Side-chain chemistry of a nanobody against a bacterial response regulator

A surface that mixes hydrophobic side chains with charges of both signs poses an awkward problem: a binder must cover the greasy parts without burying a charge or polar group that has no partner. Such a surface, built from helices and loops, is the site considered here on a DNA-binding response regulator from an unclassified Bacteroidota bacterium. All structures are models, and every effect on binding is a computed estimate that no experiment has tested.

Target sequence: MANHIFLVEDHPISRRGLEAILDAELDLKVCGEAGTAAEARDKIPEADPDLVLVDLSLATGSGLELIKNLQNRRPELPLLVVSMHDEVLYALRCVRAGARGYVMKRRASETLLDAVRQVLDGRIYLSEEMKKRVNQGLEERSEAPVESPLDSLSDRELQIFECLGDGLKTSEIAEQIHLSPKTVSSHQSRIKNKLGIDSTPKLRRWAAIWVEAGYTAEAVDATS

Starting nanobody sequence: QVQLVESGGGSVQAGGSLRLSCAASGKLDFDYALGWFRQAPGKEREGVAALTLLGGRTYYADSVKGRFTVSLDNAKNTVYLQMNSLKPEDTALYYCAAGRSGYGLRGLGNEADYWGQGTQVTVSA

Co-folded model of the target and the binder:
């Protein structure tokens, strides 16, 4: 009897690619799909899947917020993230939010089926690189060096930093993530403090450099 | 191999507090949880509280929410259960357990790889 997989992905080519990988397997079946977080919240209860694949990059809403929301409503429903974002920065954030694994899209053809099956079996899936980093952090305890200043940002602050790097104005960010412009400005001030950046133009420049470098932890240096 | 050793049990009057400790020897994988279960005489063992190693998520049975707190000391490889506002109904043998847990407290109870010997908690009226 096949396990039912629900897809949350707004890019049609990516969605078809994931479907092709999953539906080729006798033990797996795609049972539904959504292109937005709102659509996913509406459709998932009726579809009653065994696992949800979630893309972090949705046109509206936040994949990370969707993970938190679904985890609150259905804590037994496994969520597996499939994303273009660098796992070094995002994988542990997703797991803390309630996800049961993280797969980078560029590796999906090789790793997705194994990840899905491990998560259905009650395990947490991480790449071997992420397992190494987690194990090193546990062995060094809380004394491990900070890998990036970006690790100090809250999930919301990191989301806003991405938007800044995409060139969005404060009002556009507020609209996209459903906050007031005043709240967005407050977050920008906290980001500046955490990153040691003393001006908004410098914050935007660093965010842009970070986006150009591919959202990596190493693309942003702290300044003092 | 992991060995779990509980301590801190004892007798207390209703309304009192106790703190249980569970020291884990050996290395647990990143996707493990540590949790507390209890069994009163003649009853089935039930989950009390758990904490995941990765992500630090906590889970509580409804009967203990707001009264009990689970926490982890990474440096000592020890999980604690702080029990406040104790009731006679909390009287039980308390077990520490470790297992892979992606499903919270229920999943840990079903899938635990390691169990401690238990420590008795008695709450008198």
């Amino acid at each position: 009897m096949a396990n039912h997989i629900f897809l949350v992905e707004d890019h049609p080519i990516s969605r078809r690619g994931l479907e092709a990988i999953l539906d080729a397997e006798l033990d797996l079946k795609v049972c539904g799909e959504a292109g937005t977080a709102a659509e996913a919240r509406d459709k998932i209860p009726e579809a009653d899947p065994d696992l949800v694949l979630v893309d972090l990059s949705l046109a509206t809403g936040s994949g990370l917020e969707l993970i938190k929301n679904l985890q609150n409503r259905r804590p037994e429903l496994p969520l597996l993230v499939v994303s273009m974002h660098d796992e070094v920065l995002y994988a542990l954030r997703c797991v803390r939010a309630g996800a049961r694994g993280y797969v980078m899209k560029r590796r999906a053809s090789e790793t997705l089926l194994d990840a899905v099956r491990q998560v259905l079996d009650g395990r947490i899936y991480l790449s071997e690189e992420m397992k190494k980093r987690v194990n090193q952090g546990l062995e060094e305890r809380s004394e491990a060096p900070v890998e990036s200043p970006l690790d100090s940002l809250s999930d919301r602050e990191l989301q806003i930093f991405e938007c800044l790097g995409d060139g969005l104005k404060t009002s556009e960010i507020a609209e996209q993530i459903h906050l007031s412009p005043k709240t967005v400005s407050s977050h920008q001030s906290r980001i500046k403090n955490k990153l040691g950046i003393d001006s908004t133009p410098k914050l935007r420049r660093w965010a842009a450099i970070w986006v150009e470098a591919g959202y990596t932890a190493e693309a942003v240096d702290a300044t003092s | 191999q992991v060995q779990l050793v509980e301590s801190g049990g004892g007798s207390v009057q209703a309304g009192g507090s106790l703190r249980l400790s569970c020291a884990a020897s050996g290395k647990l994988d990143f996707d493990y949880a540590l949790g507390w279960f209890r069994q009163a005489p003649g009853k089935e063992r039930e989950g009390v509280a758990a904490l995941t190693l990765l992500g630090g998520r906590t889970y509580y049975a409804d009967s203990v929410k707001g009264r009990f707190t689970v926490s982890l000391d990474n440096a000592k490889n020890t999980v604690y259960l702080q029990m406040n506002s104790l009731k006679p109904e909390d009287t039980a043998l308390y077990y520490c357990a470790a297992g892979r847990s992606g499903y919270g407290l229920r999943g840990l109870g079903n899938e635990a790889d390691y169990w401690g010997q238990g420590t008795q908690v008695t709450v008198s009226a």

Residues are numbered sequentially along each chain, not by an antibody scheme. Each mutant is compared with the parent sequence, meaning the best design up to that point.

Mutant 1. Threonine in place of Lys27 and glutamine in place of Phe30 alter the binder's CDR1. The lysine forms a salt bridge with target Glu139, and the phenylalanine packs against target Ile124, Leu126, Lys131 and Val134. Predicted affinity decreases. No reliable pose emerges, and either the missing charge or the polar amide on a mostly hydrophobic patch could be responsible.

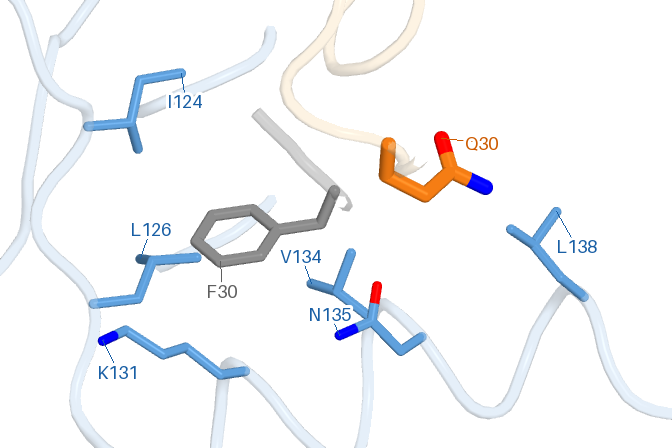
Glutamine in place of Phe30 near target Ile124, Leu126, Lys131 and Val134, with the old side chain gray, the new one orange and target residues blue. In every panel, a dashed line is a polar contact in that particular model; the discussion ignores those that don't recur across predictions.

Mutant 2. The binder takes isoleucine in place of Phe30, on that same patch, and valine in place of Arg57, a CDR2 residue lying against target Gln71 and Gly98. The pair is predicted to be deleterious. The model settles on no dependable arrangement. Isoleucine preserves hydrophobic character while valine removes a long polar side chain, but their effects cannot be separated.

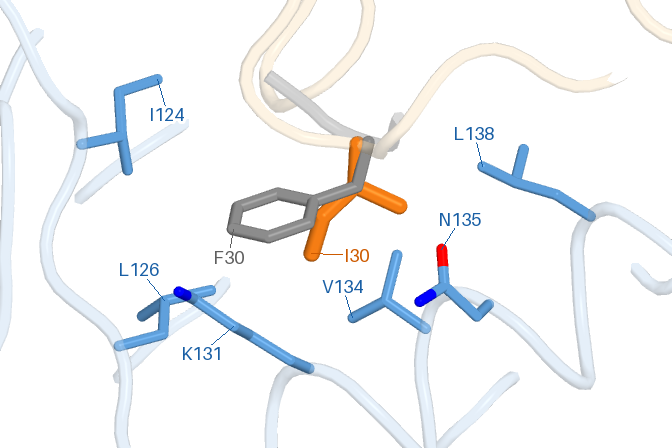
Isoleucine in place of Phe30, with target Ile124, Leu126, Lys131 and Val134.

Mutant 3. Glycine in place of Lys27 removes the binder's partner for target Glu139, and aspartate goes in place of Gly55, which only grazes target Arg96. Predicted binding is reduced. With the pose uncertain, there is no evidence that the aspartate pairs with the arginine. Losing the lysine's salt bridge may contribute.

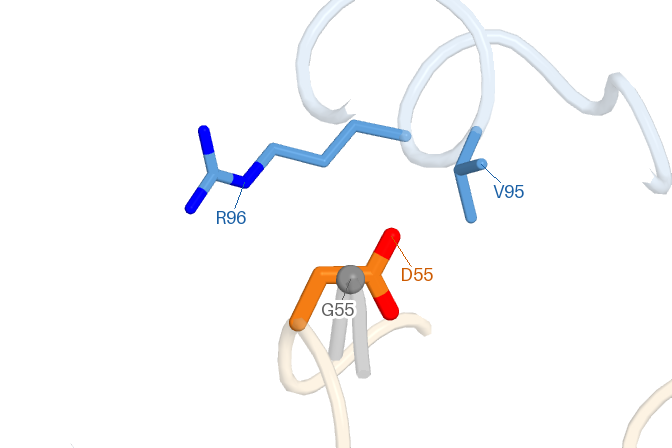
Aspartate in place of Gly55, beside target Val95 and Arg96.

Mutant 4. CDR2 receives isoleucine in place of Leu54, which packs on target Leu92, Val95 and Val134, and glutamate in place of Gly55, near target Arg96. The combination is predicted to be neutral. Isoleucine keeps the leucine's contacts, while glutamate rests against Arg96 and forms a salt bridge with target Arg100. Binder Gly102 loses its backbone hydrogen bond to that same Arg100, so gain and loss may cancel.

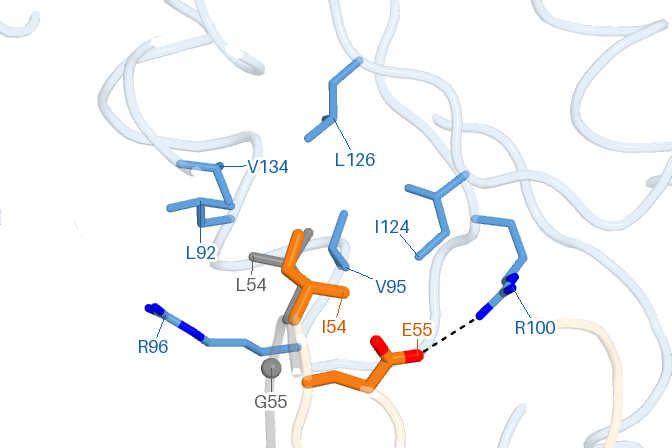
Isoleucine in place of Leu54 and glutamate in place of Gly55, with target Leu92, Val95, Arg96, Arg100 and Val134.

Mutant 5. Histidine goes in place of both Arg57 and Tyr103. The arginine touches target Gln71 and Gly98; the tyrosine, in CDR3, packs on target Pro78, Arg100 and Gly122 and hydrogen-bonds to the backbone of Val119 and Leu120. Predicted affinity rises, and this mutant becomes the parent sequence. His57 hydrogen-bonds to the target backbone at Val95, Arg96 and Gly98. His103 makes only light contact, but binder Gly102 gains a backbone-to-backbone hydrogen bond with target Gly122. These new bonds plausibly explain the gain, though neither histidine can be credited alone.

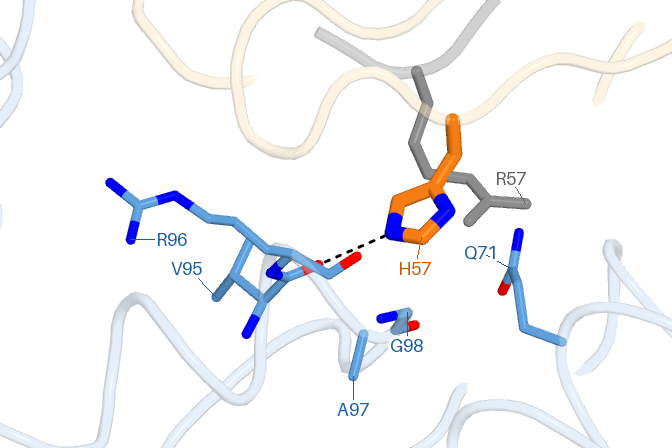
Histidine in place of Arg57, among target Gln71, Val95, Arg96, Ala97 and Gly98.

Mutant 6. The only mutation is glutamine in place of Phe30, whose ring still sits against target Ile124, Leu126, Lys131 and Val134. Predicted affinity falls sharply. No credible pose is found. Because this mutation stands alone, it suggests that the patch needs a nonpolar partner: an amide is costly to strip of water when the surface offers it little hydrogen bonding.

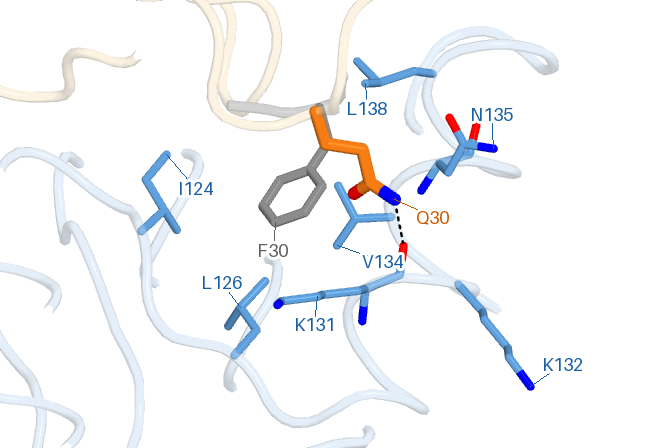
Glutamine in place of Phe30, with target Ile124, Leu126, Lys131, Val134 and Asn135.

Mutant 7. Isoleucine is introduced in place of Leu53, which has no consistent target contact, and in place of Gly102, whose backbone bonds to target Gly122. The predicted effect is positive, and both mutations are carried forward. Ile102 keeps the backbone bond and adds packing on Gly122, while Ile53 makes no lasting contact. The pose also shifts: binder Asp29 and Phe30 reach target Asn135, Asp31 leaves target Ile124, and His57 gains target Arg100 while losing Gln71 and its bond to Val95. The benefit could come from the added packing, the repositioning or both.

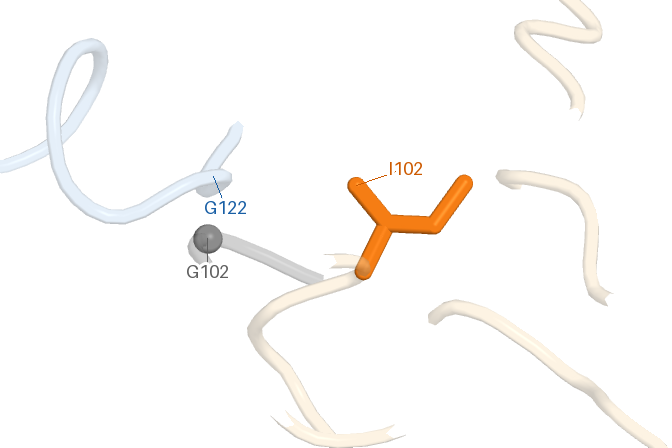
Isoleucine in place of Gly102 beside target Gly122, with the earlier binder superimposed on the mutant's pose.

Mutant 8. Valine is tried in place of Phe30, which now packs on target Leu126, Lys131, Val134 and Asn135 and bonds to Asn135 through its backbone. Predicted binding is improved, making this the parent sequence. Valine touches only Val134 and Asn135, and binder Asp29 leaves Asn135. However, binder Asp31 gains a salt bridge with target Lys131, and Thr52 settles on target Ile124. A smaller side chain that is still nonpolar probably lets its neighbors approach more closely in this pose.

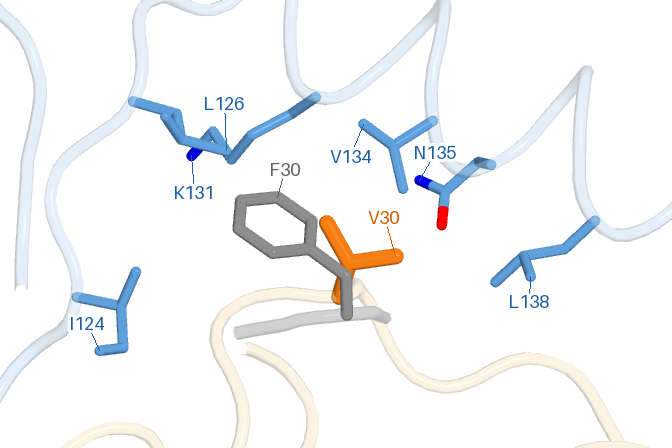
Valine in place of Phe30, with target Leu126, Lys131, Val134 and Asn135.

Mutant 9. The binder carries phenylalanine in place of Leu54, which by now rests on target Ile124. This is predicted to be strongly deleterious. The ring lies on target Leu92, Val95 and Val134 instead, and binder His57 gains a hydrogen bond to target Arg100. These contacts do not explain so large a loss, although the ring may be too bulky where leucine and isoleucine have both fitted.

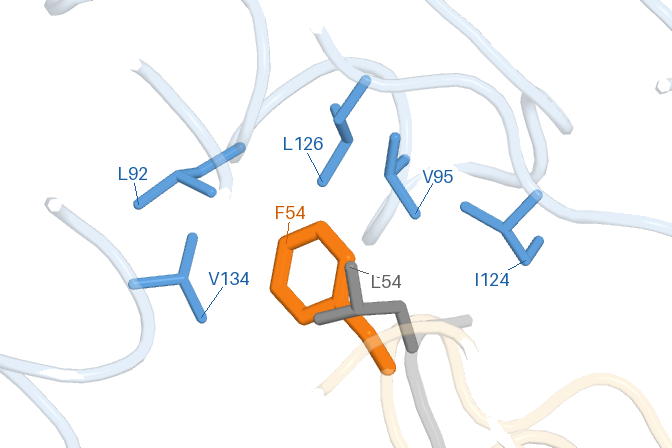
Phenylalanine in place of Leu54, among target Leu92, Val95, Ile124, Leu126 and Val134.

Mutant 10. Tryptophan in place of Asp31 removes the binder's salt bridge with target Lys131, and methionine goes in place of Gly55, which just brushes target Val95. Predicted affinity decreases steeply. The complex cannot be modeled with confidence. The lost charge pair and the added bulk at either position are all possible causes.

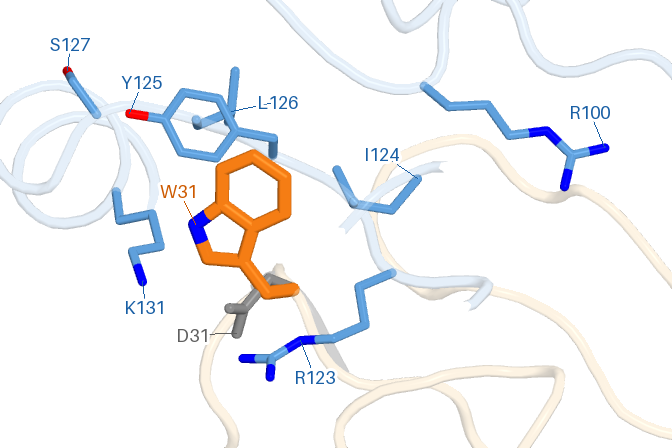
Tryptophan in place of Asp31 near target Arg123, Ile124 and Lys131, with the mutant superimposed on the parent's pose.

Mutant 11. CDR2 takes phenylalanine in place of Thr52, which packs on target Ile124, and isoleucine in place of Thr58, which scarcely reaches target Glu76. The predicted effect is strongly negative. No trustworthy pose results. A ring may not fit where threonine meets Ile124, although the second mutation could also be at fault.

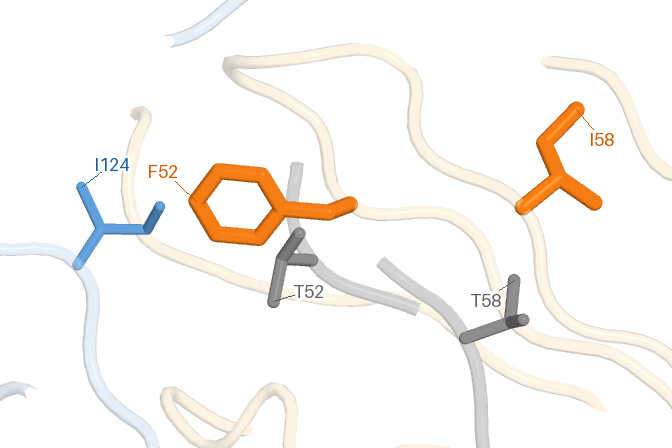
Phenylalanine in place of Thr52 and isoleucine in place of Thr58, shown with target Ile124.

Mutant 12. Aspartate in place of Val30 changes the binder's contact with target Val134 and Asn135, and tyrosine in place of Ile102 changes the residue that packs and bonds against target Gly122. Predicted binding is greatly reduced. The pose is unresolved. A carboxylate beside Val134 would fit the earlier difficulty with glutamine, and tyrosine might also crowd the backbone pairing.

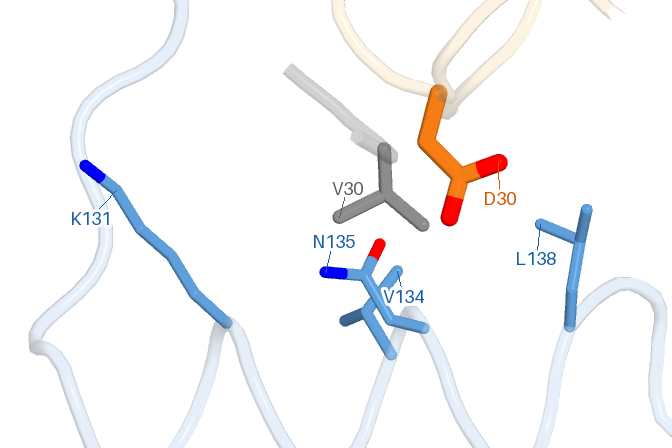
Aspartate in place of Val30, with target Lys131, Val134, Asn135 and Leu138.

Mutant 13. Phenylalanine in place of Val30 and arginine in place of His57 restore the binder's starting residues at these positions. The valine touches target Val134 and Asn135; the histidine bonds to the backbone of target Gly98 and packs on Gly98 and Arg100. Predicted affinity falls a long way. The model finds no convincing pose. Phenylalanine presumably undoes the benefit seen in mutant 8, and arginine may bring an unwelcome positive charge toward target Arg100.

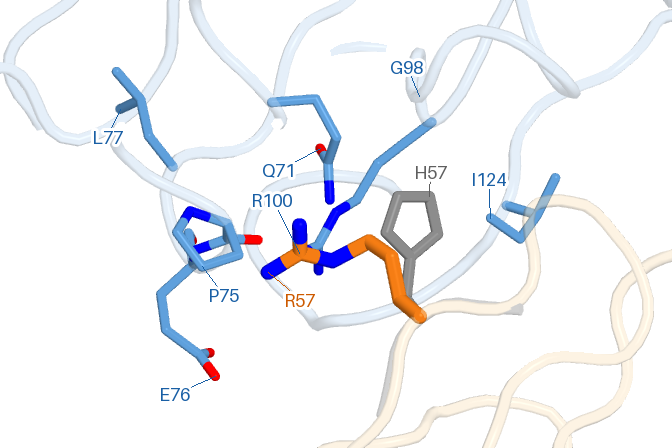
Arginine in place of His57 near target Gln71, Gly98 and Arg100, with the mutant superimposed on the parent's pose.

Mutant 14. Threonine goes in place of Asp31, the partner of target Lys131, and proline in place of His57, which bonds to target Gly98. Together they are predicted to be highly deleterious. Thr31 still touches Lys131, whose salt bridge passes to binder Asp29. Pro57 keeps only the packing on target Arg100. In CDR3, Ser101 gains contact with target Gly122, but Ile102 loses its packing there and His103 loses its bond to the backbone of target Asp121. Since the salt bridge is replaced, the lost hydrogen bonds seem the likelier cause.

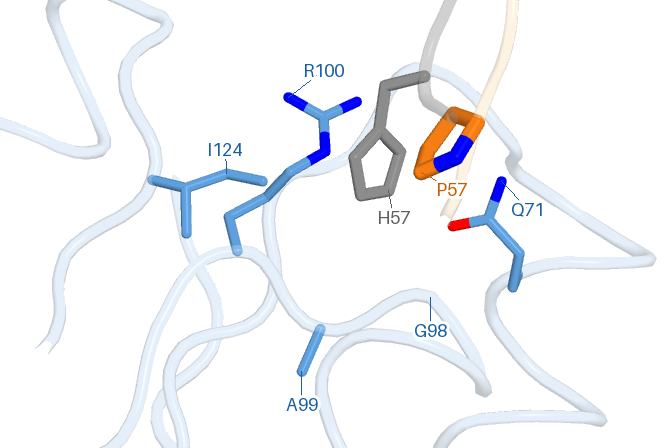
Proline in place of His57, with target Gln71, Gly98, Ala99 and Arg100.

Mutant 15. The single mutation is aspartate in place of His103, which now packs on target Asp121 and Gly122 and hydrogen-bonds to the Asp121 backbone. Predicted affinity decreases substantially. Asp103 touches only Gly122, while binder His57 loses its bond to target Gly98 and Ile102 its packing on Gly122. A carboxylate cannot donate a hydrogen bond and may be repelled by Asp121, which could unsettle both loops.

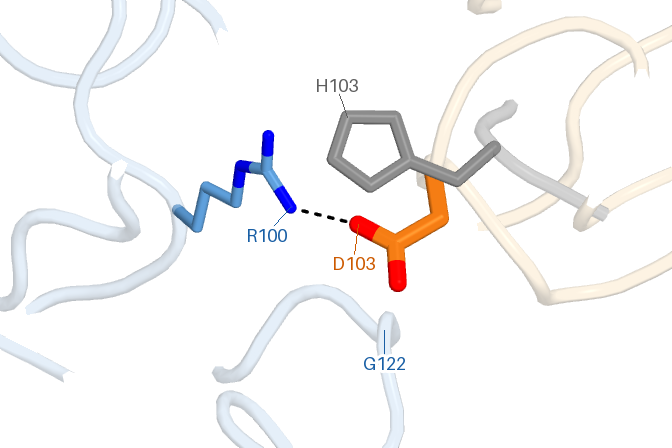
Aspartate in place of His103 near target Arg100 and Gly122, with the parent superimposed on the mutant's pose.

Mutant 16. The binder has lysine in place of Gly55, which makes only slight contact with target Val95. The predicted effect is large and negative. No reliable pose is obtained. Glutamate here paired with target Arg100 in an earlier parent, so repulsion from the nearby arginines is a more plausible explanation than size alone.

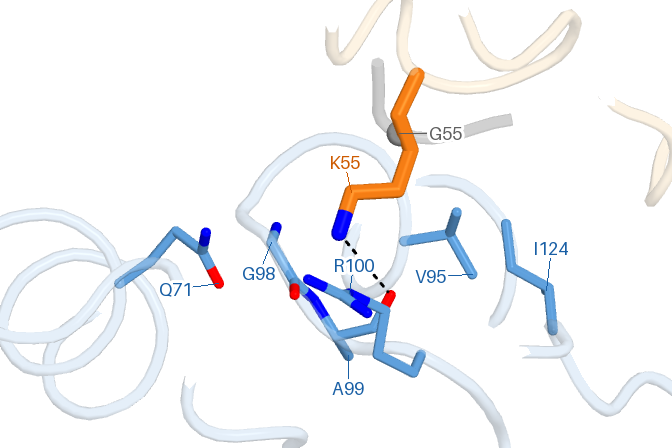
Lysine in place of Gly55, with target Val95, Gly98, Arg100 and Ile124.

Mutant 17. Histidine goes in place of Lys27, which now simply packs on target Glu139, and in place of Thr58, at the edge of target Glu76. Predicted binding is reduced. His27 touches target Asn135 instead, His58 finds no stable contact, and binder Leu54 gains target Leu92. Binder Arg106 loses its salt bridge with Glu76, so weaker engagement of both glutamates may account for the decline.

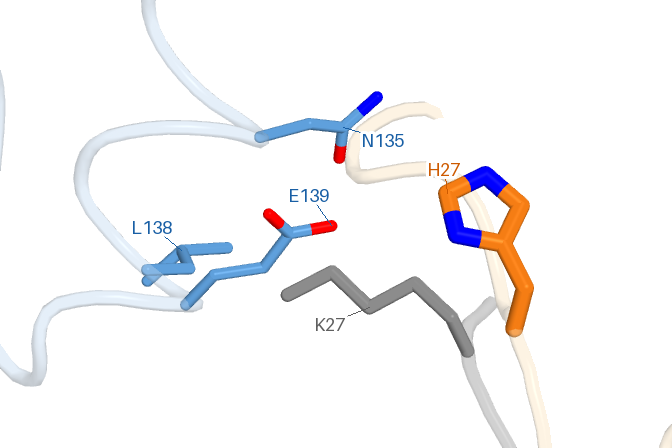
Histidine in place of Lys27, with target Asn135, Leu138 and Glu139.

The best design overall is mutant 8, which carries Val30, Ile53, His57, Ile102 and His103. Its predicted affinity is far higher than that of the starting nanobody, and its interface is modeled with confidence.

Final sequence: QVQLVESGGGSVQAGGSLRLSCAASGKLDVDYALGWFRQAPGKEREGVAALTILGGHTYYADSVKGRFTVSLDNAKNTVYLQMNSLKPEDTALYYCAAGRSIHGLRGLGNEADYWGQGTQVTVSA

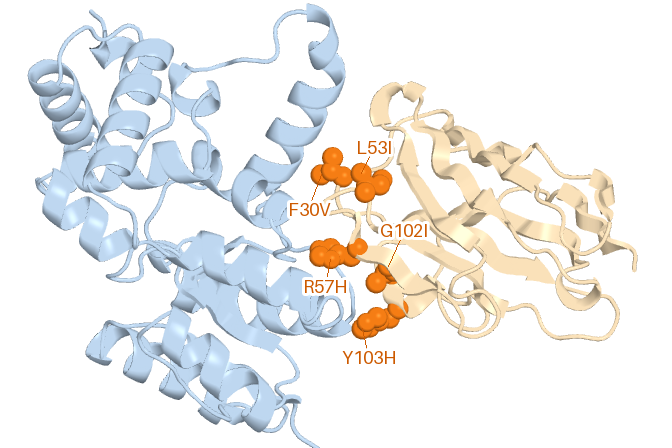
The whole final complex, with the target pale blue, the binder pale orange and side chains that differ from the start as orange spheres.

The predictions favor a binder that hydrogen-bonds to the target's exposed loop backbone. Binder His57 does this at Gly98, Ser101 and His103 at Asp121, and Ile102 at Gly122, where its side chain also packs. The hydrophobic surface appears to suit modest side chains: a small nonpolar residue at binder position 30 against Val134, and Thr52 and Leu54 against Ile124. Around these, binder Asp31 pairs with target Lys131, Arg106 pairs with target Glu76, and Lys27 rests on target Glu139.

The clearest things to avoid, judging from single mutations, are a polar amide at binder position 30, phenylalanine at 54, a positive charge at 55 and a negative charge at 103. Paired mutations also caution, less firmly, against large rings at 31, 52 and 102 and against replacing His57 or Lys27.